# Fitting a minibinder to a BrnT family toxin

The surface this binder covers is a patch of loops, strand and the C-terminal helix on a BrnT family toxin from Acidobacteriaceae, where aromatic and acidic side chains lie close together. The 64-residue minibinder meets it with its second and third helices. All structures and outcomes here are computed predictions, untested by experiment.

Target sequence: MLVSSIAGVLNSAAANIYNVYTLRGQMNAVFLYHGQQFTWDLEKAATNLAKHGVAFEHACEVFFDPFVRIEDGGTDEEQREAAIGLTEDWNVLYVIHLMREGETIRIVSARIATAQERRRYEDE

Starting binder: SLITEKEIREELDRIVAEMPNISEKEFKKKSFSLAEKIKESGLPAAKEFEQELYNLASVYKALQ

The two are predicted to dock like this:
């Protein structure tokens, strides 16, 4: 077996749904936010937070920014994209992601946008 | 001096009034400028003002 699920930690009527599963020995989060399903590798999320100070739960917010800018950000084999967009606390993030079947977004990395990336967001 | 709650309300109202007639670039510029002032304010209500301002982006886009 490559997938297992652990019950979510959400316990609020307004809260988002969060579950964990294992695939090929890697633990993954499944996070439902405003009706959109997100997934990510839990170890990568922890490393990203330590390195960049950005939680992947926070990064999900950029996908609801009506001004989000989507750019090509991946290799030919994985169609990775970059989202440059605004969080609810007014930070501009750069979020590498993949589109999965079933309209699931897989977050690969997230960080504060550079000045150049922010200018592309602001000017374009 | 730091922006007050009254001044934030006035700026928000001004942005709302201008939205039908300003470009996306102008809207972003005004919004980011106000957001920076809200962040620097230290006000207990700063997070609520940030949320209100953030929600205006969807309103602006809908008017276009």
């Amino acid at each position: 077996m490559l997938v297992s699920s652990i019950a979510g930690v959400l316990n609020s009527a307004a809260a988002n749904i969060y579950n964990v599963y294992t695939l090929r020995g890697q633990m993954n989060a499944v996070f439902l936010y405003h009706g959109q399903q997100f997934t990510w590798d839990l170890e990568k999320a922890a490393t990203n937070l330590a390195k960049h100070g950005v939680a992947f739960e926070h990064a999900c917010e950029v996908f609801f920014d009506p001004f989000v800018r989507i750019e090509d950000g991946g290799t030919d084999e994985e169609q990775r994209e970059a989202a440059i967009g605004l969080t609810e606390d007014w930070n501009v993030l750069y979020v590498i992601h993949l589109m999965r079947e079933g309209e699931t977004i897989r977050i690969v990395s997230a960080r504060i946008a550079t000045a150049q990336e922010r200018r592309r967001y602001e000017d374009e | 001096s730091l922006i007050t709650e009254k001044e934030i309300r006035e700026e928000l109202d001004r942005i709302v009034a201008e939205m039908p007639n300003i470009s996306e670039k102008e809207f972003k510029k005004k919004s980011f400028s106000l957001a920076e002032k809200i962040k620097e304010s230290g006000l207990p209500a700063a997070k609520e003002f940030e949320q209100e301002l953030y929600n205006l982006a969807s309103v602006y886009k809908a008017l276009q």

Residues belong to the binder unless marked as the target's. Each variant is built on, and compared with, the working design: the best so far, initially the starting binder.

## 1. F27L and K28N

Problem: In helix 2, F27 and K28 rest on target F67. K28 also touches target E122 and hydrogen-bonds to the target Y121 backbone. Is the F27L/K28N variant predicted to bind better or worse?

Solution: Much worse. No reliable bound structure emerges, so contacts cannot explain the result or separate the mutations.

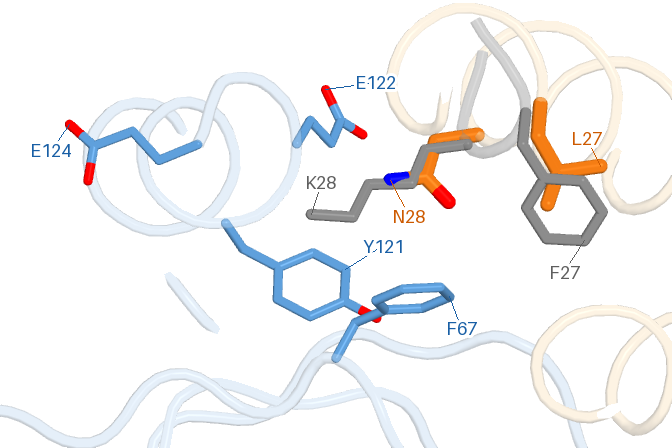
K28N and F27L near target F67, Y121, E122 and E124, with old side chains gray, new ones orange and target residues blue. Dashes in these pictures mark polar contacts in a single prediction; some don't hold up in repeat predictions, and the text doesn't count them.

## 2. E24F and F27L

Problem: E24 and F27, about a turn apart, both touch target F67. Should E24F with F27L bind more or less avidly?

Solution: Less avidly, the prediction says. F24 touches target F67, but L27 has no lasting contact and K28 leaves that ring. New hydrogen bonds from K28 and K61 to the target backbone apparently do not make up for the thinner cover.

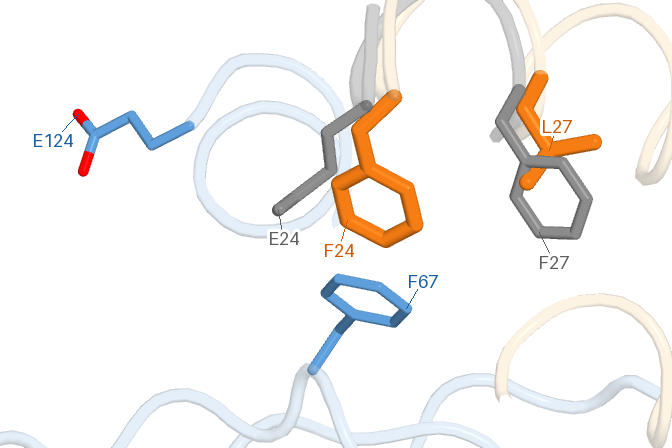
E24F and F27L beside target F67 and E124.

## 3. K28P and F32L

Problem: K28 bonds to the target Y121 backbone, while F32, also in helix 2, nestles among target L86, W90, V92, R118, Y121 and E122. Does K28P with F32L weaken predicted binding?

Solution: Yes, greatly, and the binder cannot be placed with confidence. Proline may disrupt the helix and leucine may underfill the site, but either could be responsible.

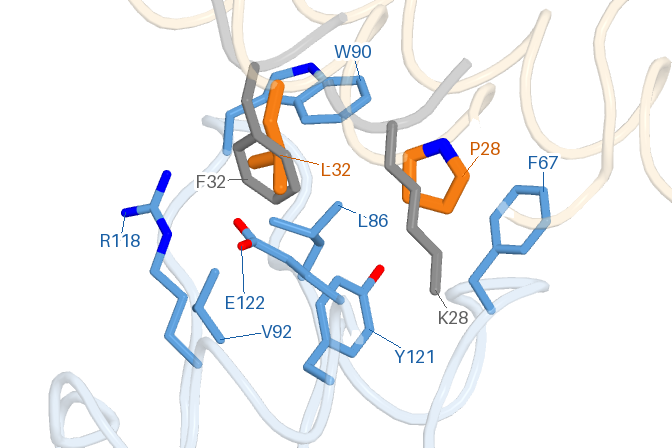
F32L and K28P with target F67, L86, W90, Y121 and E122.

## 4. K28R and E50A

Problem: K28 contacts target F67, Y121 and E122. In helix 3, E50 lies against target W90 and bonds to it through its own backbone. Does K28R/E50A lose predicted affinity?

Solution: No, it gains, and becomes the working design. R28 keeps the target F67 and Y121 contacts and forms a salt bridge with target E124. A50 retains the backbone bond. Arginine's reach and the removal of a negative charge near an acidic surface could both help.

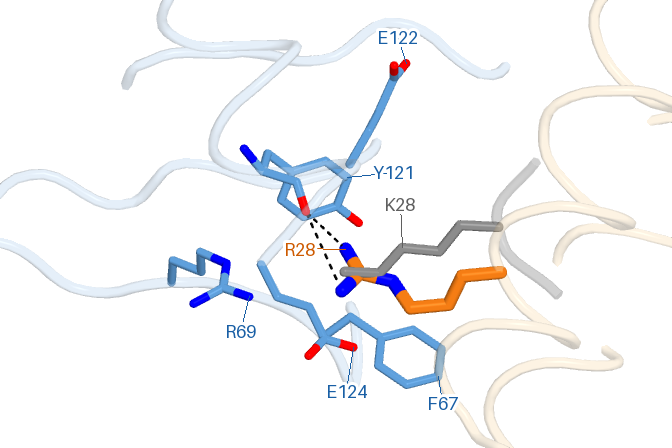
K28R with target F67, Y121, E122 and E124.

## 5. R28M

Problem: R28 now engages target F67, the Y121 backbone and E124. What is the expected affinity change for R28M?

Solution: A large decrease. M28 lies against target F67 and Y121 but makes neither the hydrogen bond nor the salt bridge, and Y54 loses its bond to the target L86 backbone. This lone mutation suggests that position 28 needs a polar, charged tip as well as length.

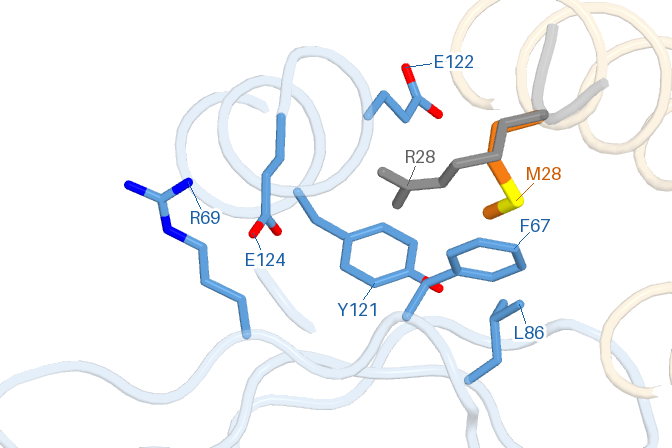
R28M with target F67, L86, Y121, E122 and E124.

## 6. E24Y and R28K

Problem: E24 touches target F67 and sits near the like-charged target E124, with which R28 pairs. Claim: E24Y/R28K is a better predicted binder. Agree or disagree?

Solution: Disagree; it is far worse. Y24 contacts target F67 and E124. K28 keeps the target Y121 bond but lacks the salt bridge, and both it and F27 are off target F67. Those losses probably outweigh any relief of repulsion.

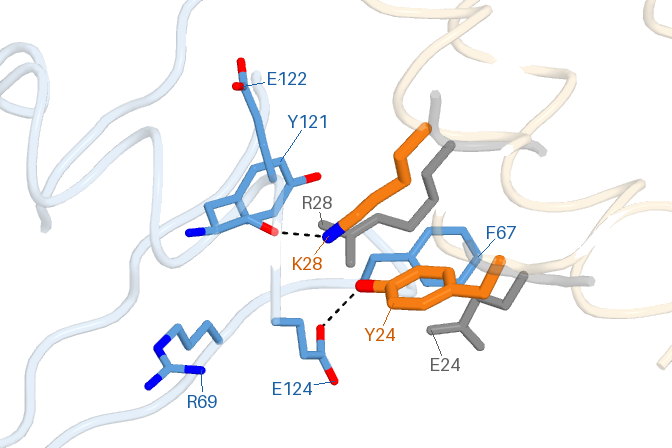
R28K and E24Y with target F67, Y121, E122 and E124.

## 7. R28P and A50L

Problem: R28 links target F67, Y121 and E124, while A50 only bonds to target W90 through its backbone. Is R28P/A50L worth ordering over the working design?

Solution: No; predicted binding drops sharply. L50 adds packing against target W90, but P28 holds no lasting contact and E24 leaves target F67. Losing arginine and straining the helix are the likely costs.

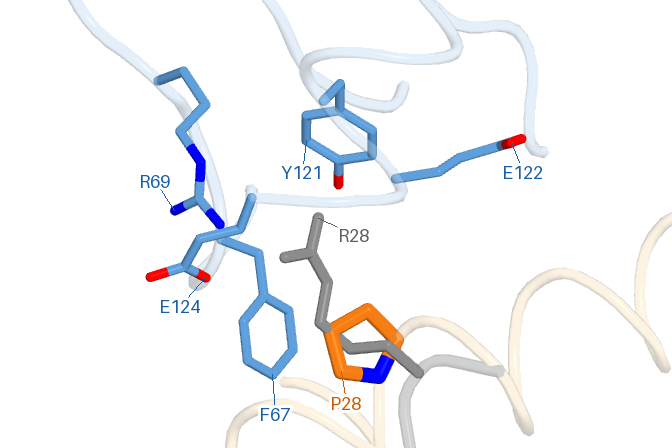
R28P with target F67, Y121, E122 and E124.

## 8. K25R and Y54K

Problem: K25, in helix 2, has no stable contact. Y54, in helix 3, spreads across target L86, T87, E88 and W90 and bonds to the target L86 backbone. Should K25R/Y54K bind more or less avidly?

Solution: Far less avidly, by prediction. R25 only grazes target E122 and D123, while K54 keeps just target W90. A flexible lysine probably cannot replace the broad ring and its hydroxyl.

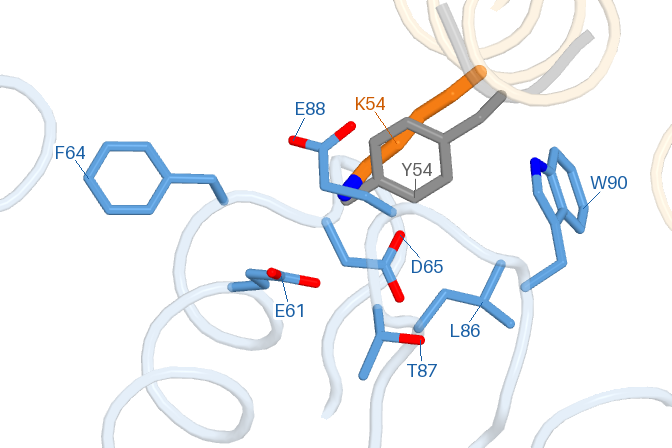
Y54K with target L86, T87, E88 and W90.

## 9. F32L and Y60F

Problem: F32 contacts target L86, W90, Y121 and E122, and Y60, in helix 3, brushes target F67. Does F32L with Y60F weaken predicted binding?

Solution: Yes, severely. F60 settles against target F67 and L32 picks up target R118, but both L32 and Y54 are parted from target L86. The smaller residue at 32 may loosen this hydrophobic cluster, though its effect is not isolated.

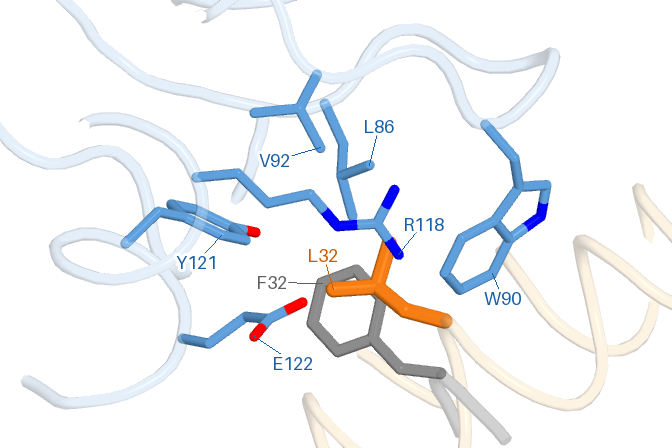
F32L with target L86, W90, R118, Y121 and E122.

## 10. K39M and Y54L

Problem: K39, in helix 2, bonds to the target W90 backbone, and Y54 covers target L86, T87, E88 and W90. Does K39M/Y54L lose predicted affinity?

Solution: Yes, affinity is lost. M39 touches target D89, and L54 reaches only target E88 and W90. Neither side chain can donate a hydrogen bond, so hydrophobic packing alone seems a poor substitute.

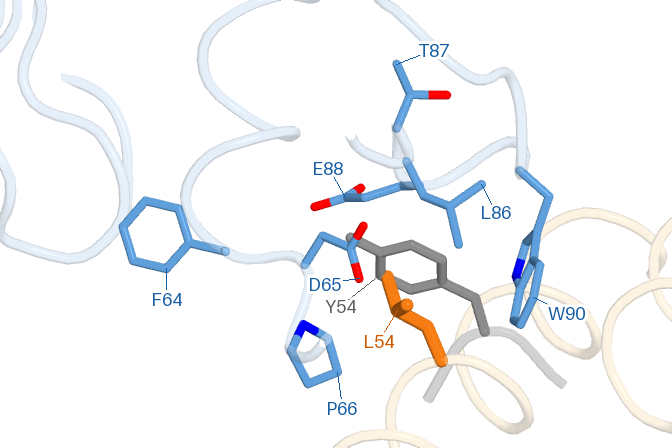
Y54L with target L86, T87, E88 and W90.

## 11. A50Y and Y54V

Problem: A50 bonds to target W90 through its backbone, a turn from Y54 and its contacts with target L86, T87, E88 and W90. What is the expected affinity change for A50Y/Y54V?

Solution: A steep decrease. Y50 lies against target D89 and W90, V54 touches only target W90, and K39 loses its hydrogen bond. A tyrosine one turn away apparently cannot stand in for Y54.

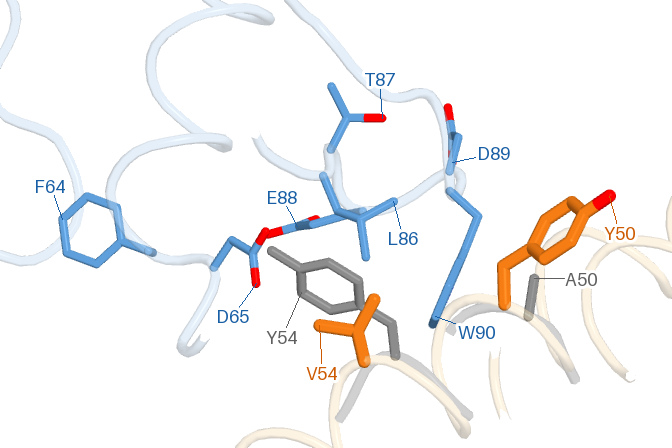
Y54V and A50Y with target L86, T87, E88, D89 and W90.

## 12. K61M

Problem: K61, late in helix 3, leans on target P66 and F67. Claim: K61M is a better predicted binder. Agree or disagree?

Solution: Disagree; it is about equal, and K61 stays. M61 touches the same residues, suggesting that this position works through its nonpolar stretch rather than its charge.

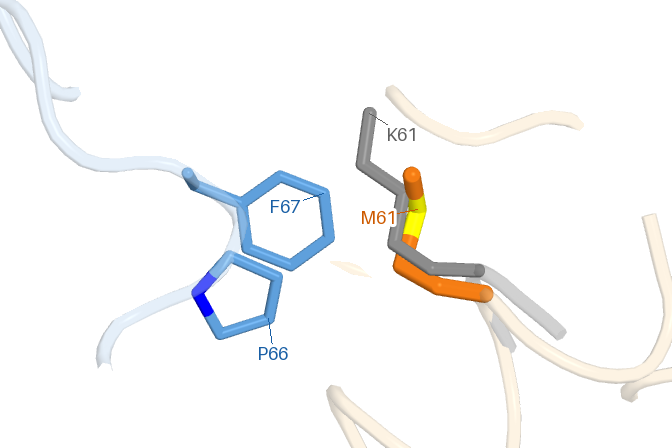
K61M beside target P66 and F67.

## 13. L53W and Y54K

Problem: In helix 3, L53 touches target W90, and Y54 spans target L86, T87, E88 and W90. Is L53W/Y54K predicted to bind better or worse?

Solution: Much worse. W53 reaches target D65, F67, L86 and W90, but K54 only skims the surface and F32 loses target L86 and W90. The binder appears to shift, and its new contacts do not seem to repay the lost ones.

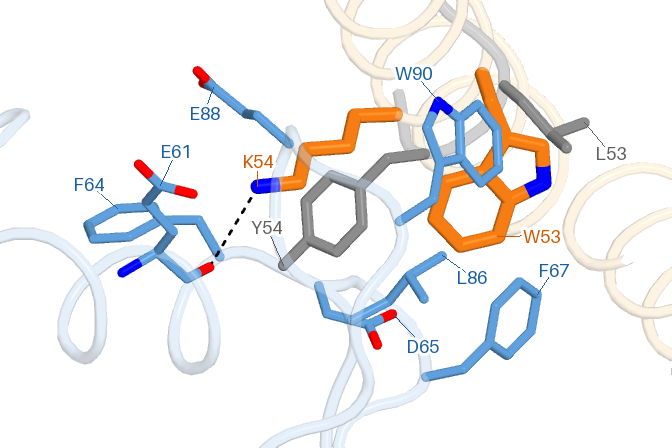
Y54K and L53W with target F67, L86, E88 and W90, the old binder overlaid on the new pose.

## 14. R28M and L53I

Problem: R28 contacts target F67, Y121 and E124, and L53 rests on target W90. Should R28M/L53I bind more or less avidly?

Solution: Far less avidly in the prediction, with no dependable bound structure. R28M was already costly alone, so this says little about isoleucine at 53.

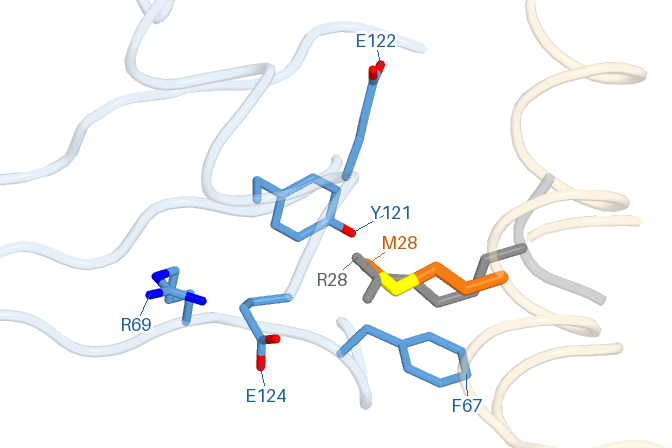
R28M near target F67, Y121, E122 and E124.

## 15. Q51K

Problem: Q51, in helix 3, makes only glancing contact with target E88. Does Q51K weaken predicted binding?

Solution: No, it strengthens it, and K51 joins the working design. The lysine lies along target E88 and forms a salt bridge with it. With no other contact changed, that charge pairing is the likely reason.

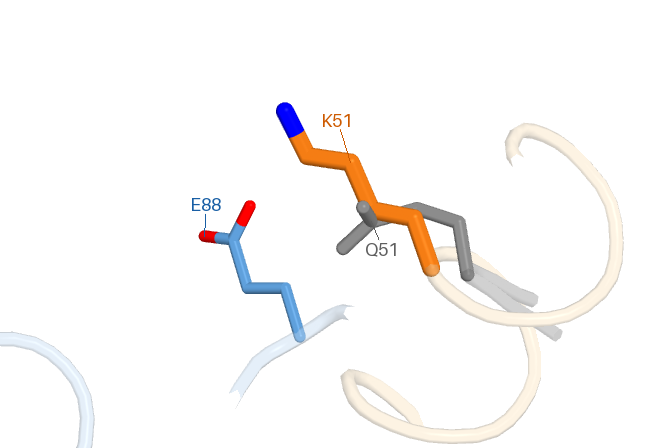
Q51K beside target E88.

## 16. S31M and A35H

Problem: S31 and A35, small residues in helix 2, both touch target W90. Does S31M/A35H lose predicted affinity?

Solution: No, it gains, and both mutations are carried forward. M31 and H35 lie against target W90, and Y60 gains contact with target F67, although K39 and Y54 lose hydrogen bonds and K51 packs less closely. The larger side chains may enclose the tryptophan better, but their shares are unknown.

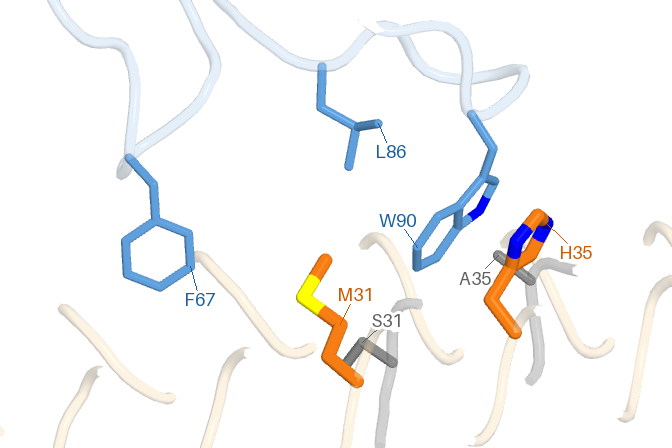
S31M and A35H with target F67, L86 and W90.

## 17. R28F and A50S

Problem: R28 rests on target F67 and bonds to the target Y121 backbone, while A50's backbone bonds to target W90. What is the expected affinity change for R28F/A50S?

Solution: A large decrease. S50 keeps the backbone bond. F28 touches target F67, Y121 and E122 but cannot hydrogen-bond, and Y60 leaves target F67. As with methionine, packing at 28 seems unable to replace arginine's polar tip.

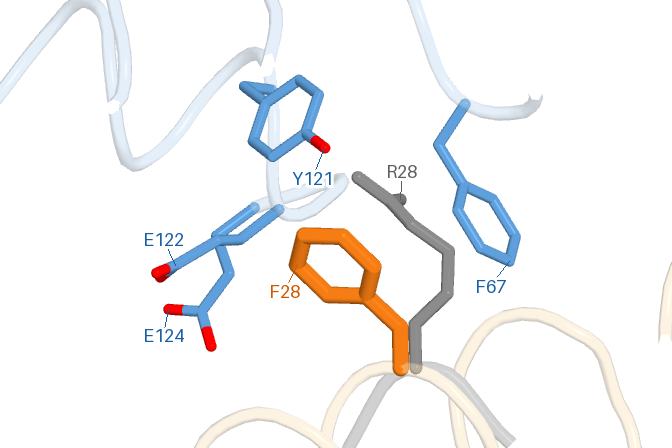
R28F with target F67, Y121, E122 and E124.

## What this target wants

The best design is variant 16, carrying K28R, S31M, A35H, E50A and Q51K. It is predicted to bind far better than the starting binder, with a confidently modelled interface.

Final binder: SLITEKEIREELDRIVAEMPNISEKEFRKKMFSLHEKIKESGLPAAKEFAKELYNLASVYKALQ

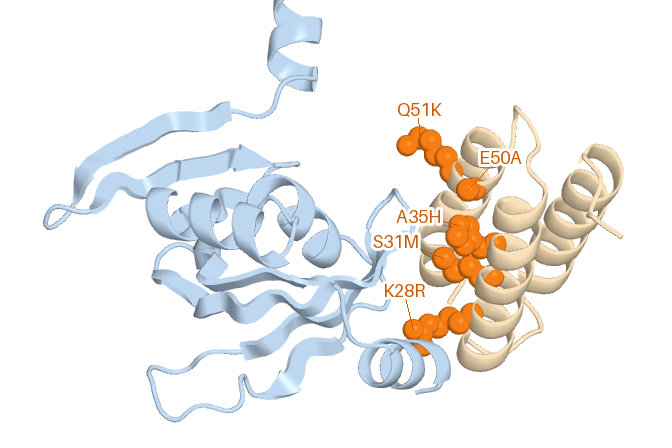
The final complex, with the target pale blue, the binder pale orange and side chains that differ from the start as orange spheres.

The predictions favor close cover of the target's exposed rings. Target W90 is surrounded by M31, F32, H35, L53 and Y54, with a backbone bond from A50. Target F67 is covered by E24, F27, R28, A57 and Y60. Aromatics look best at 27, 32 and 54, although each was replaced only alongside another mutation. Position 61, against target P66, accepts lysine or methionine.

They also favor positive side chains near the target's acidic loops: lysine at 51 for target E88, and arginine at 28, which bonds to the target Y121 backbone. Arginine's salt bridge to target E124 appears in earlier models but not the final one, so it is less certain.

The changes they disfavor are nonpolar residues or proline at 28, leucine at 27 or 32, and trading Y54 for lysine, leucine or valine. Extra packing elsewhere rescues none of the variants carrying them.